A nanobody against a DinB superfamily protein

A tryptophan set in a loop is the most distinctive residue of this site on a DinB superfamily protein from the Terrabacteria group. The site also takes in neighboring loops and a helix bearing tyrosine, glutamine and asparagine. The binder is a 120-residue nanobody. All structures and binding effects described here come from computation, with none measured in the laboratory.

Target sequence: MKATQLSIDTLDRARERFLETLEEMTLDEANTMPQPLIKSVTWLIWHTSRTIDYQISNLAGLSPVWFDGHKEAFRLDLPDDTEDWKHTPQEAAKVIAPSKEVLINYLNAAITRTHNYLENLPEESLSDIIDTSWTPAVTRQVRIVSTIDDAVMHSGQAVYSKRLVLGH

Starting nanobody: QVKLQQSGGGLVQPGGSLRLSCAASESISGNVSLGWYRQAPGNQRELVATINSGGSTNYADSVKGRFTISRDNAKNTVYLQMNNLEPGDTAVYYCNLLKWSSSFKVDFYWGQGTQVTVSS

A model of the two together, with the target as the first chain:
């Protein structure tokens, strides 16, 4: 089994968790922030998809899939360079999806990009140094692991956000 | 919030040259990836060139040998030197910056866009 296959399997579990969570909610529930400090399921899926998209597209030497129709589908009242990690509650509340399908489509597009990247990636390239500004230097595998770790983390947060919104 | 201010661009004949500049409001000497992208009307946005913090570059096949990305950390500026311009290079060009503040916190920034027009 290739290391890249373990990464794909792990990412797919995070996707399954997001999709199961979203399936159990209405759109309005998914768009609801349960508390000012707790992001909505919509925010968590959008943010995760965006992180995967930008990081993997950068590694692959491609433009983010965001600009392939998904920006137009979301129609967010936020700039493309909004700072997700620094969102005030007001900024986070602006992350509203017009349908569950818009969320699902972007998440799947980001993950498909990642599957294609990992499936075609030579295993010897995993140790390539891609960023020397850190100590130790960042390798390709470290950036890949960081992307997948972010997705797993936020998929778990989505389950908690759902429970807060639904009361069960 | 990092702000990216672009300059350069304009109208040029085929075979001509232009240099695009993108000045960041914060230091670019840290954990960043810089790039140039372009989008022609009716087309998807595409990568043109990237440069990482270690100075390694990547180019789209369509621009290799004609375009050069560079950075000046002292001026917080990334450049795109475009030589031997072709009508197919006509697009709005965007600079992009990815900034990591931890192993999993990344923010993305875009410049305002600069029109480049190559007309015969």
């Amino acid at each position: 089994m290739k290391a890249t296959q373990l990464s794909i399997d792990t990412l797919d579990r995070a996707r399954e968790r997001f999709l199961e969570t979203l399936e159990e909610m209405t759109l309005d529930e998914a768009n609801t922030m349960p508390q000012p400090l707790i992001k909505s399921v919509t925010w968590l899926i959008w943010h995760t998809s965006r992180t995967i998209d930008y990081q993997i597209s950068n590694l692959a030497g491609l433009s983010p899939v965001w600009f392939d129709g998904h920006k137009e589908a979301f129609r967010l009242d936020l700039p493309d360079d909004t700072e997700d990690w620094k969102h005030t509650p007001q900024e986070a509340a602006k992350v509203i999806a017009p349908s569950k399908e818009v969320l699902i489509n972007y998440l799947n597009a980001a993950i498909t990009r990642t599957h294609n990247y990992l499936e075609n990636l030579p295993e010897e390239s995993l140790s390539d140094i891609i960023d020397t500004s850190w100590t130790p230097a960042v390798t390709r595998q470290v950036r890949i692991v960081s992307t997948i770790d972010d997705a797993v983390m936020h998929s778990g947060q989505a389950v908690y956000s759902k429970r807060l919104v639904l009361g069960h | 919030q990092v702000k990216l201010q672009q300059s350069g661009g304009g109208l040029v004949q085929p075979g001509g040259s232009l240099r695009l500049s993108c000045a960041a409001s914060e230091s670019i000497s840290g954990n960043v990836s810089l790039g140039w992208y372009r989008q022609a009307p009716g087309n998807q946005r595409e990568l043109v060139a990237t440069i990482n913090s270690g100075g390694s570059t990547n180019y789209a096949d369509s621009v290799k040998g004609r375009f050069t990305i560079s950075r000046d950390n002292a001026k917080n500026t990334v450049y795109l030197q475009m030589n031997n311009l072709e009508p197919g290079d006509t697009a709005v060009y965007y600079c992009n910056l990815l900034k990591w503040s931890s192993s999993f916190k990344v923010d993305f920034y875009w410049g305002q866009g600069t029109q480049v027009t190559v007309s015969s």

Numbering runs sequentially along each chain rather than following an antibody scheme. In the starting model, CDR3 lies against the target's helices, CDR1 and CDR2 meet the loop from Ile130 to Trp134, and framework residues cover the stretch from Gly61 to Asp68. Every replacement is in the nanobody, and each mutant is compared with the current lead, which at first is the starting design.

Ser103Pro replaces a CDR3 serine whose backbone hydrogen-bonds to target Ser146. The mutant is predicted to bind more tightly and becomes the current lead. Proline gives up that bond and packs against target Trp134. Its ring suits a flat aromatic surface, and it may also stiffen the loop.

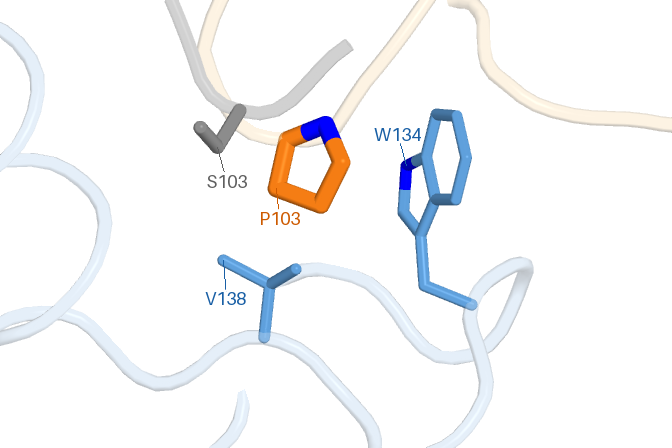
Ser103Pro near target Trp134 and Val138, with the old side chain gray, the new one orange and target residues blue. Only one of the repeated predictions is pictured each time, with dashes for its possible hydrogen bonds; the text goes by what most predictions agree on, which may be fewer bonds.

Trp100Phe alters a CDR3 residue that hydrogen-bonds to target Gln55 and packs against Trp134 and Arg143. The calculation disfavors it. Phenylalanine keeps the packing but lacks the indole NH, so the lost bond to Gln55 is the likely cost.

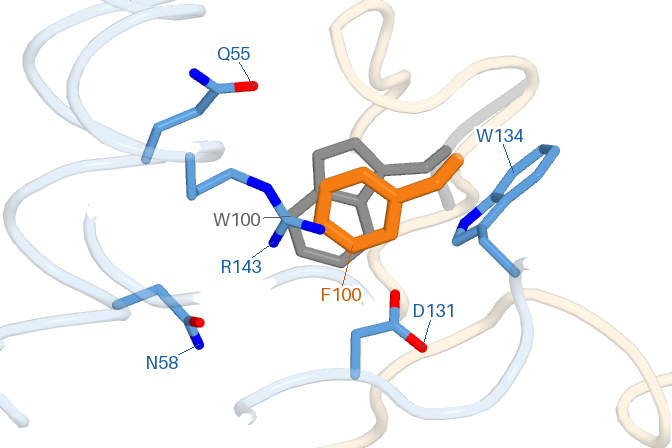
Trp100Phe among target Gln55, Asn58, Asp131, Trp134 and Arg143.

Ser102Leu enlarges a CDR3 residue that only grazes target Trp134. It is expected to reduce affinity sharply. Leucine finds no lasting contact and the nanobody shifts, losing the packing of its Leu47 on target Gly61 and the hydrogen bonds from its Ser53 and Trp110 to target Asp131 and Tyr54. The loop may not tolerate bulk here.

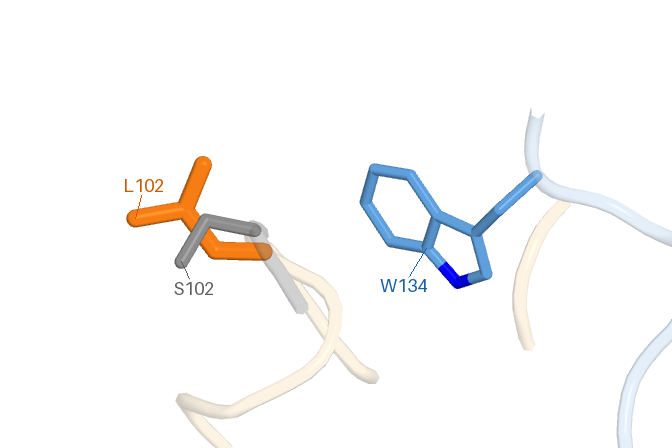
Ser102Leu beside target Trp134.

Val106Leu lengthens a CDR3 side chain resting on target Gln55. The replacement is predicted to be neutral, and valine stays. Leucine reaches target Tyr54 as well as Gln55, but the extra hydrophobic contact brings no evident gain.

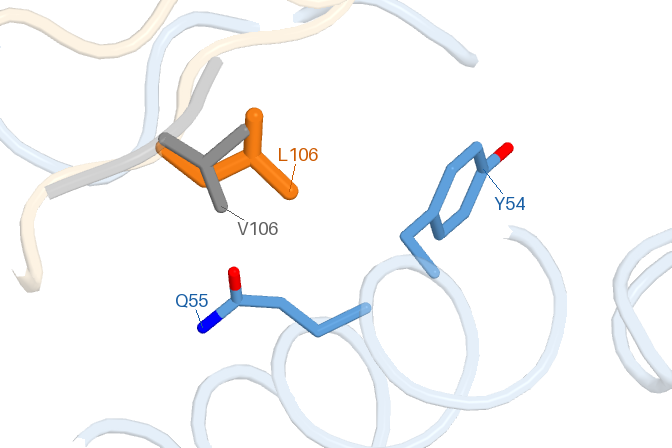
Val106Leu with target Tyr54 and Gln55.

Phe108Leu removes a CDR3 aromatic ring that packs against target Arg50 and Tyr54. This is predicted to be strongly deleterious. The mutant cannot be placed on the target with confidence, so there are no reliable contacts to explain why such a conservative change costs so much.

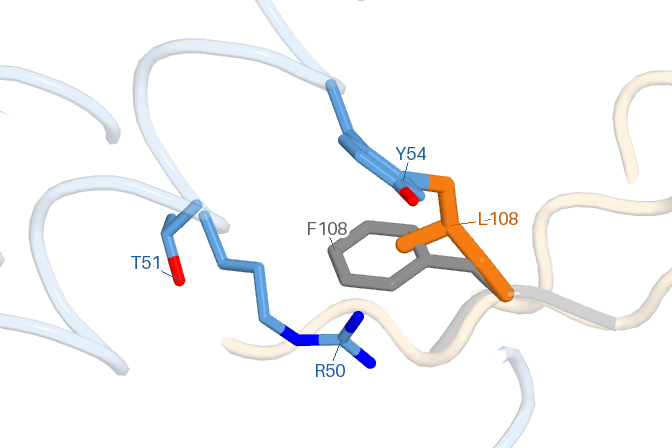
Phe108Leu near target Arg50, Thr51 and Tyr54.

Asn31Ser + Pro103Tyr changes both CDR1 and CDR3. Asn31 hydrogen-bonds to target Ser133 and packs against Ser133 and Trp134, while Pro103 also lies on Trp134. The pair is heavily disfavored by the calculation, and no dependable binding orientation emerges. Disturbing two partners of Trp134 may loosen this end of the interface, but neither replacement can be blamed alone.

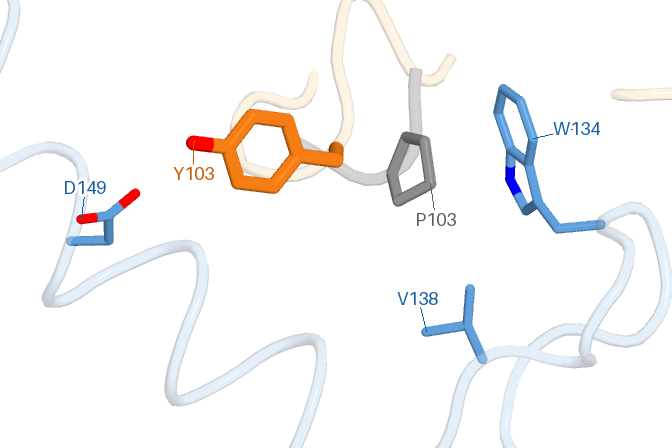
Pro103Tyr laid onto the earlier design's pose, with target Trp134, Val138 and Asp149.

Asp107Lys reverses the charge of a CDR3 residue lying close to the similarly charged target Glu83. The mutant is predicted to bind much more weakly. Lysine might seem a natural partner for glutamate, yet it forms no stable target contact. The nanobody's Gln1 and Gln44 also lose hydrogen bonds to target Asp81 and Asp68, and its Phe108 leaves Arg50. The aspartate may help hold CDR3 in shape.

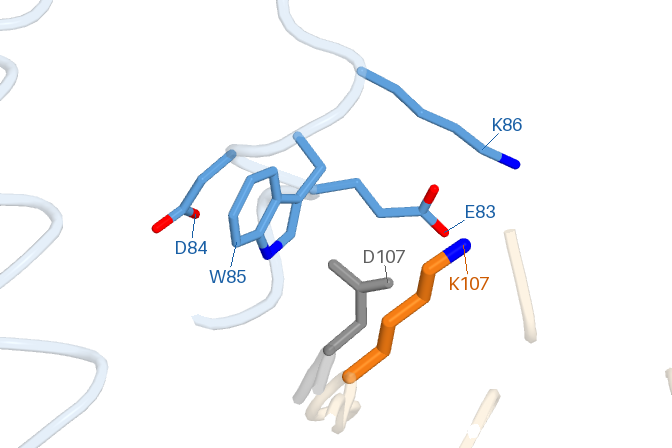
Asp107Lys near target Glu83, Asp84, Trp85 and Lys86.

Asn58Tyr concerns the nanobody's own Asn58, a CDR2 residue in faint contact with target Gly61. A large drop in affinity is expected. Tyrosine does pack against Gly61, so the contacts do not account for the result.

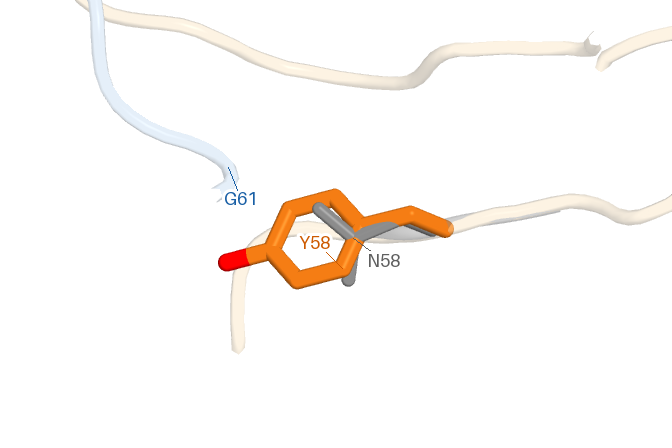
Nanobody Asn58Tyr beside target Gly61.

Ser102Val returns to the serine that brushes target Trp134. It is predicted to be strongly deleterious. Valine makes the same marginal contact, which explains little. Together with the leucine result, this suggests that the loop needs a small or polar residue here.

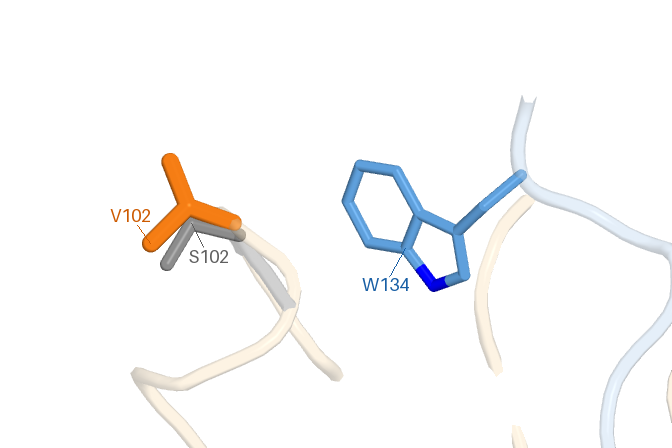
Ser102Val beside target Trp134.

Gly30Arg + Lys99Arg replaces a CDR1 glycine that skims target Ser133 and a CDR3 lysine with no persistent target contact. The combination is expected to enhance affinity and becomes the current lead. Arg30 packs against Ser133 and hydrogen-bonds to its backbone, while Arg99 still has no steady partner on the target. Nearby, nanobody Asn31 now bonds to Ser133 through its backbone, and nanobody Ser53 switches its bond from Asp131 to Ser133. A better fit around Ser133 is plausible, although the two replacements are not tested separately.

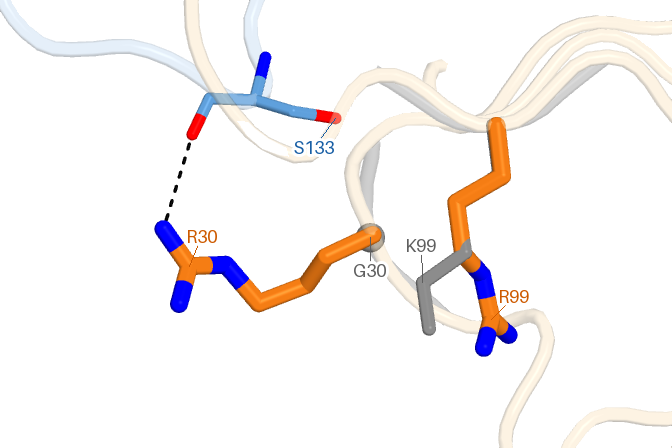
Gly30Arg + Lys99Arg, with target Ser133.

Arg30Leu exchanges the arginine that packs on target Ser133 and bonds to its backbone. Predicted affinity is essentially unchanged, and arginine is retained. Leucine keeps the packing without the hydrogen bond, suggesting that neither the bond nor the positive charge is essential.

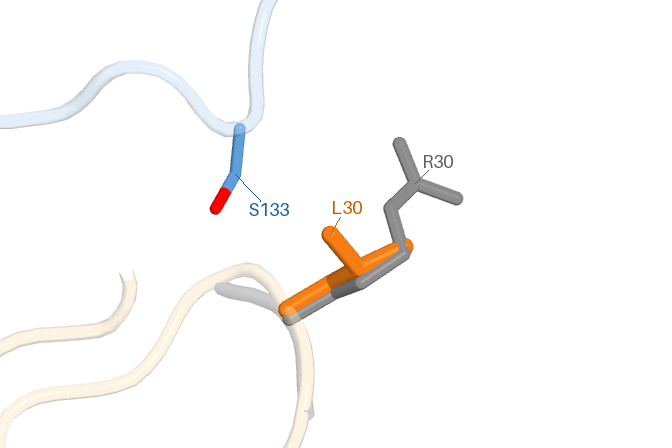
Arg30Leu beside target Ser133.

Phe108His puts a smaller, polar ring in place of the one lying on target Arg50 and Tyr54. The calculation strongly disfavors it. The nanobody adopts a different pose, in which histidine hydrogen-bonds to target Ser63 and packs against Phe67. These contacts belong to another arrangement, and histidine apparently fails to support the original one.

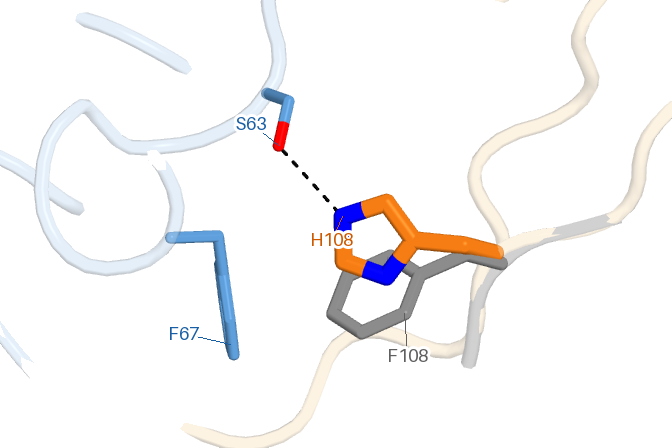
Phe108His with target Ser63 and Phe67, the old binder laid onto the new pose.

Ser33Tyr replaces a small CDR1 residue that hydrogen-bonds to target Asn58. Much weaker binding is predicted. Tyrosine packs against Asn58 and bonds to the backbone of target Ile130, but the original hydrogen bond is gone. The ring is probably too large for a spot where serine already reaches its partner.

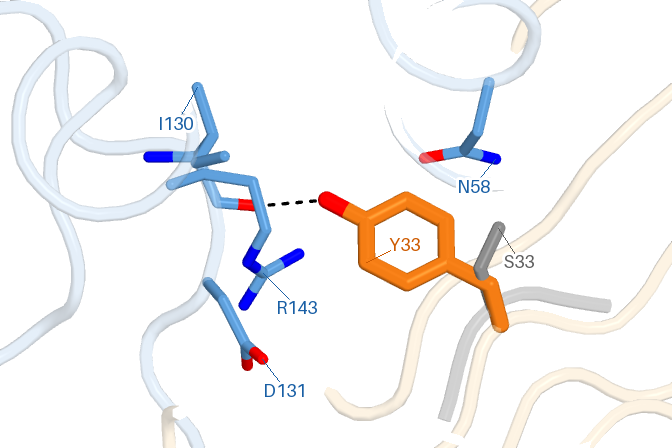
Ser33Tyr among target Asn58, Ile130, Asp131 and Arg143.

Val106Ile adds a methyl group to the valine on target Gln55. The calculation finds little difference, so the current lead stands. Isoleucine keeps that packing, and nanobody Pro103 gains a backbone bond to target Ser146, while nanobody Ser53 and Asp107 lose their bond to Ser133 and packing on Glu83, respectively. All three branched aliphatic residues seem to serve here.

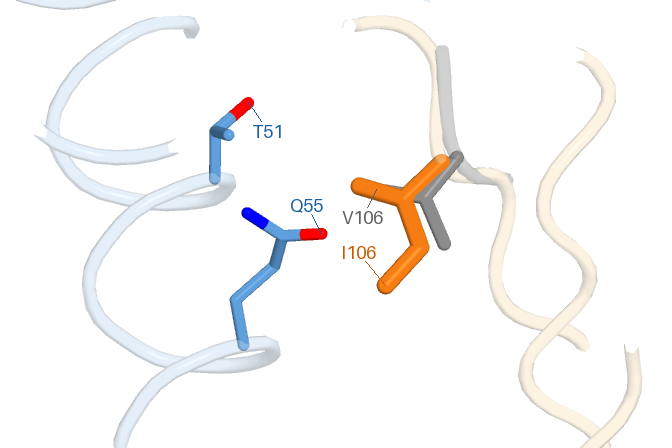
Val106Ile with target Thr51 and Gln55.

Ser53Tyr changes a CDR2 serine that hydrogen-bonds to target Ser133. It is expected to reduce affinity. Tyrosine only brushes target Thr132 and Ser133, so it appears to surrender a polar contact without gaining useful packing.

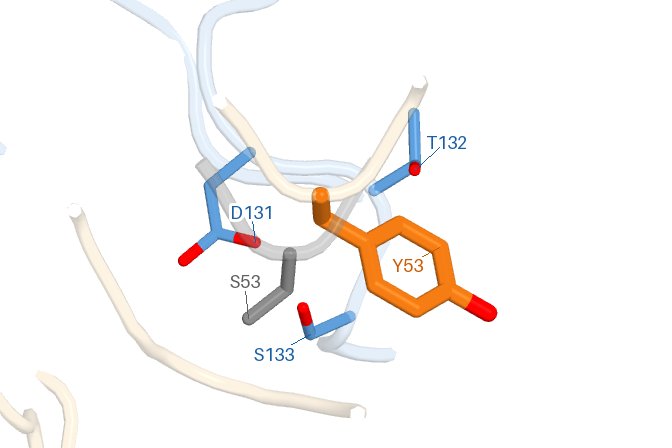
Ser53Tyr near target Asp131, Thr132 and Ser133.

Phe108Val shortens the side chain that packs against target Arg50 and Tyr54. The replacement is predicted to be beneficial, and this mutant becomes the current lead. Valine keeps Tyr54 and lets go of Arg50. Nanobody Asp107 no longer sits against target Glu83, and nanobody Ser53 loses its bond to Ser133. Relief of charge repulsion may contribute. Valine's branching next to the backbone may also suit an extended strand, as that of leucine does not and histidine lacks, but the contacts alone do not explain the ranking of these residues.

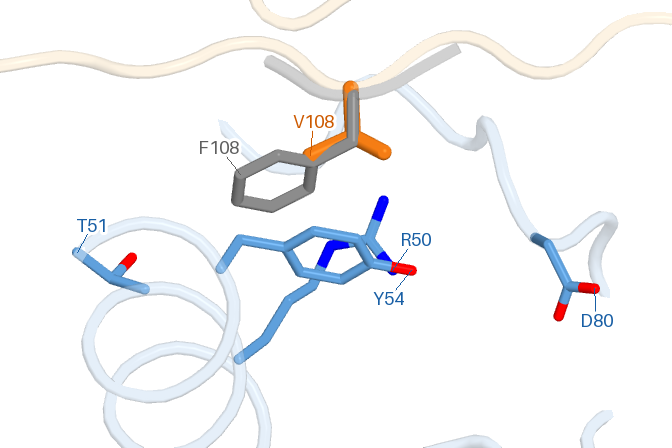
Phe108Val among target Arg50, Thr51, Tyr54 and Asp80.

Asn31Val replaces the CDR1 residue that packs against target Ser133 and Trp134 and bonds to Ser133 through its backbone. The mutant is predicted to bind far more weakly, and its position on the target is uncertain. Since the earlier mutant carrying Ser31 is also disfavored, asparagine's shape or backbone preferences may matter, though only this mutant isolates the position.

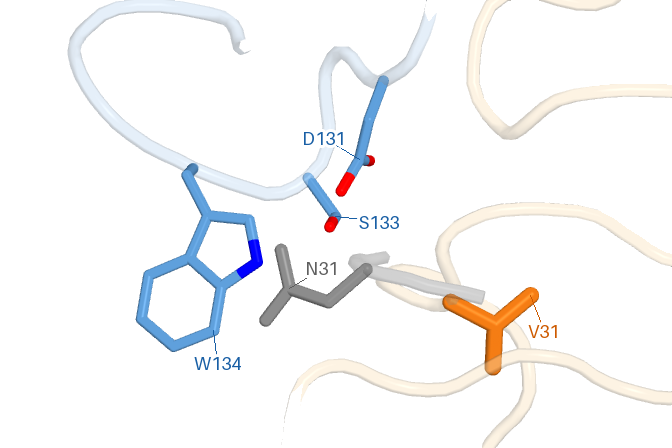
Asn31Val near target Asp131, Ser133 and Trp134.

Arg30Lys keeps the charge of a residue that now simply packs on target Ser133. It is predicted to be neutral and is not carried forward. Lysine makes only slight contact with Ser133. Nanobody Gln1 loses a hydrogen bond to target Asp81, and nanobody Asn31 and Leu98 lose packing on Ser133 and Tyr54. As with leucine, position 30 appears tolerant.

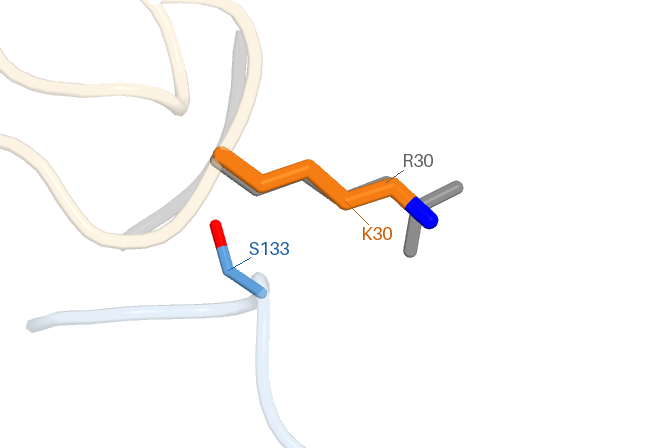
Arg30Lys beside target Ser133.

The best design overall is Gly30Arg + Lys99Arg + Ser103Pro + Phe108Val. It is predicted to bind much more tightly than the starting nanobody, and its interface is modelled with confidence.

Final nanobody: QVKLQQSGGGLVQPGGSLRLSCAASESISRNVSLGWYRQAPGNQRELVATINSGGSTNYADSVKGRFTISRDNAKNTVYLQMNNLEPGDTAVYYCNLLRWSSPFKVDVYWGQGTQVTVSS

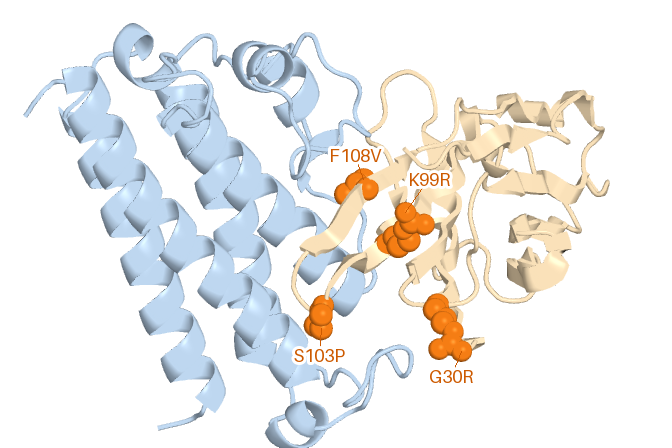
The final complex, with the target pale blue, the nanobody pale orange and side chains that differ from the start as orange spheres.

The predictions favor a binder that holds both the Ser133 and Trp134 loop and the helix carrying Tyr54, Gln55 and Asn58. At the loop, they favor nanobody Asn31 and Pro103 against Trp134, with arginine, leucine or lysine about equally acceptable at position 30. At the helix, they favor Trp100, which combines aromatic packing with a hydrogen bond to Gln55, and a small Ser33 bonded to Asn58. Position 106 takes a branched aliphatic residue, and valine is the preferred residue among those tried at 108.

The rest of the modelled interface rests on nanobody residues that are never varied. These include Trp110 on target Tyr54, Phe67 and Asp80, Tyr37, Arg45 and Leu47 along the Gly61 to Phe67 stretch, and Gln1 and Tyr109 at Glu83. The calculations argue against tyrosine at nanobody positions 33, 53 and 58, larger hydrophobic residues at 102, valine at 31, leucine or histidine at 108, and lysine at 107 despite the nearby target glutamate. On this target they generally favor a close fit that preserves the pose over added bulk.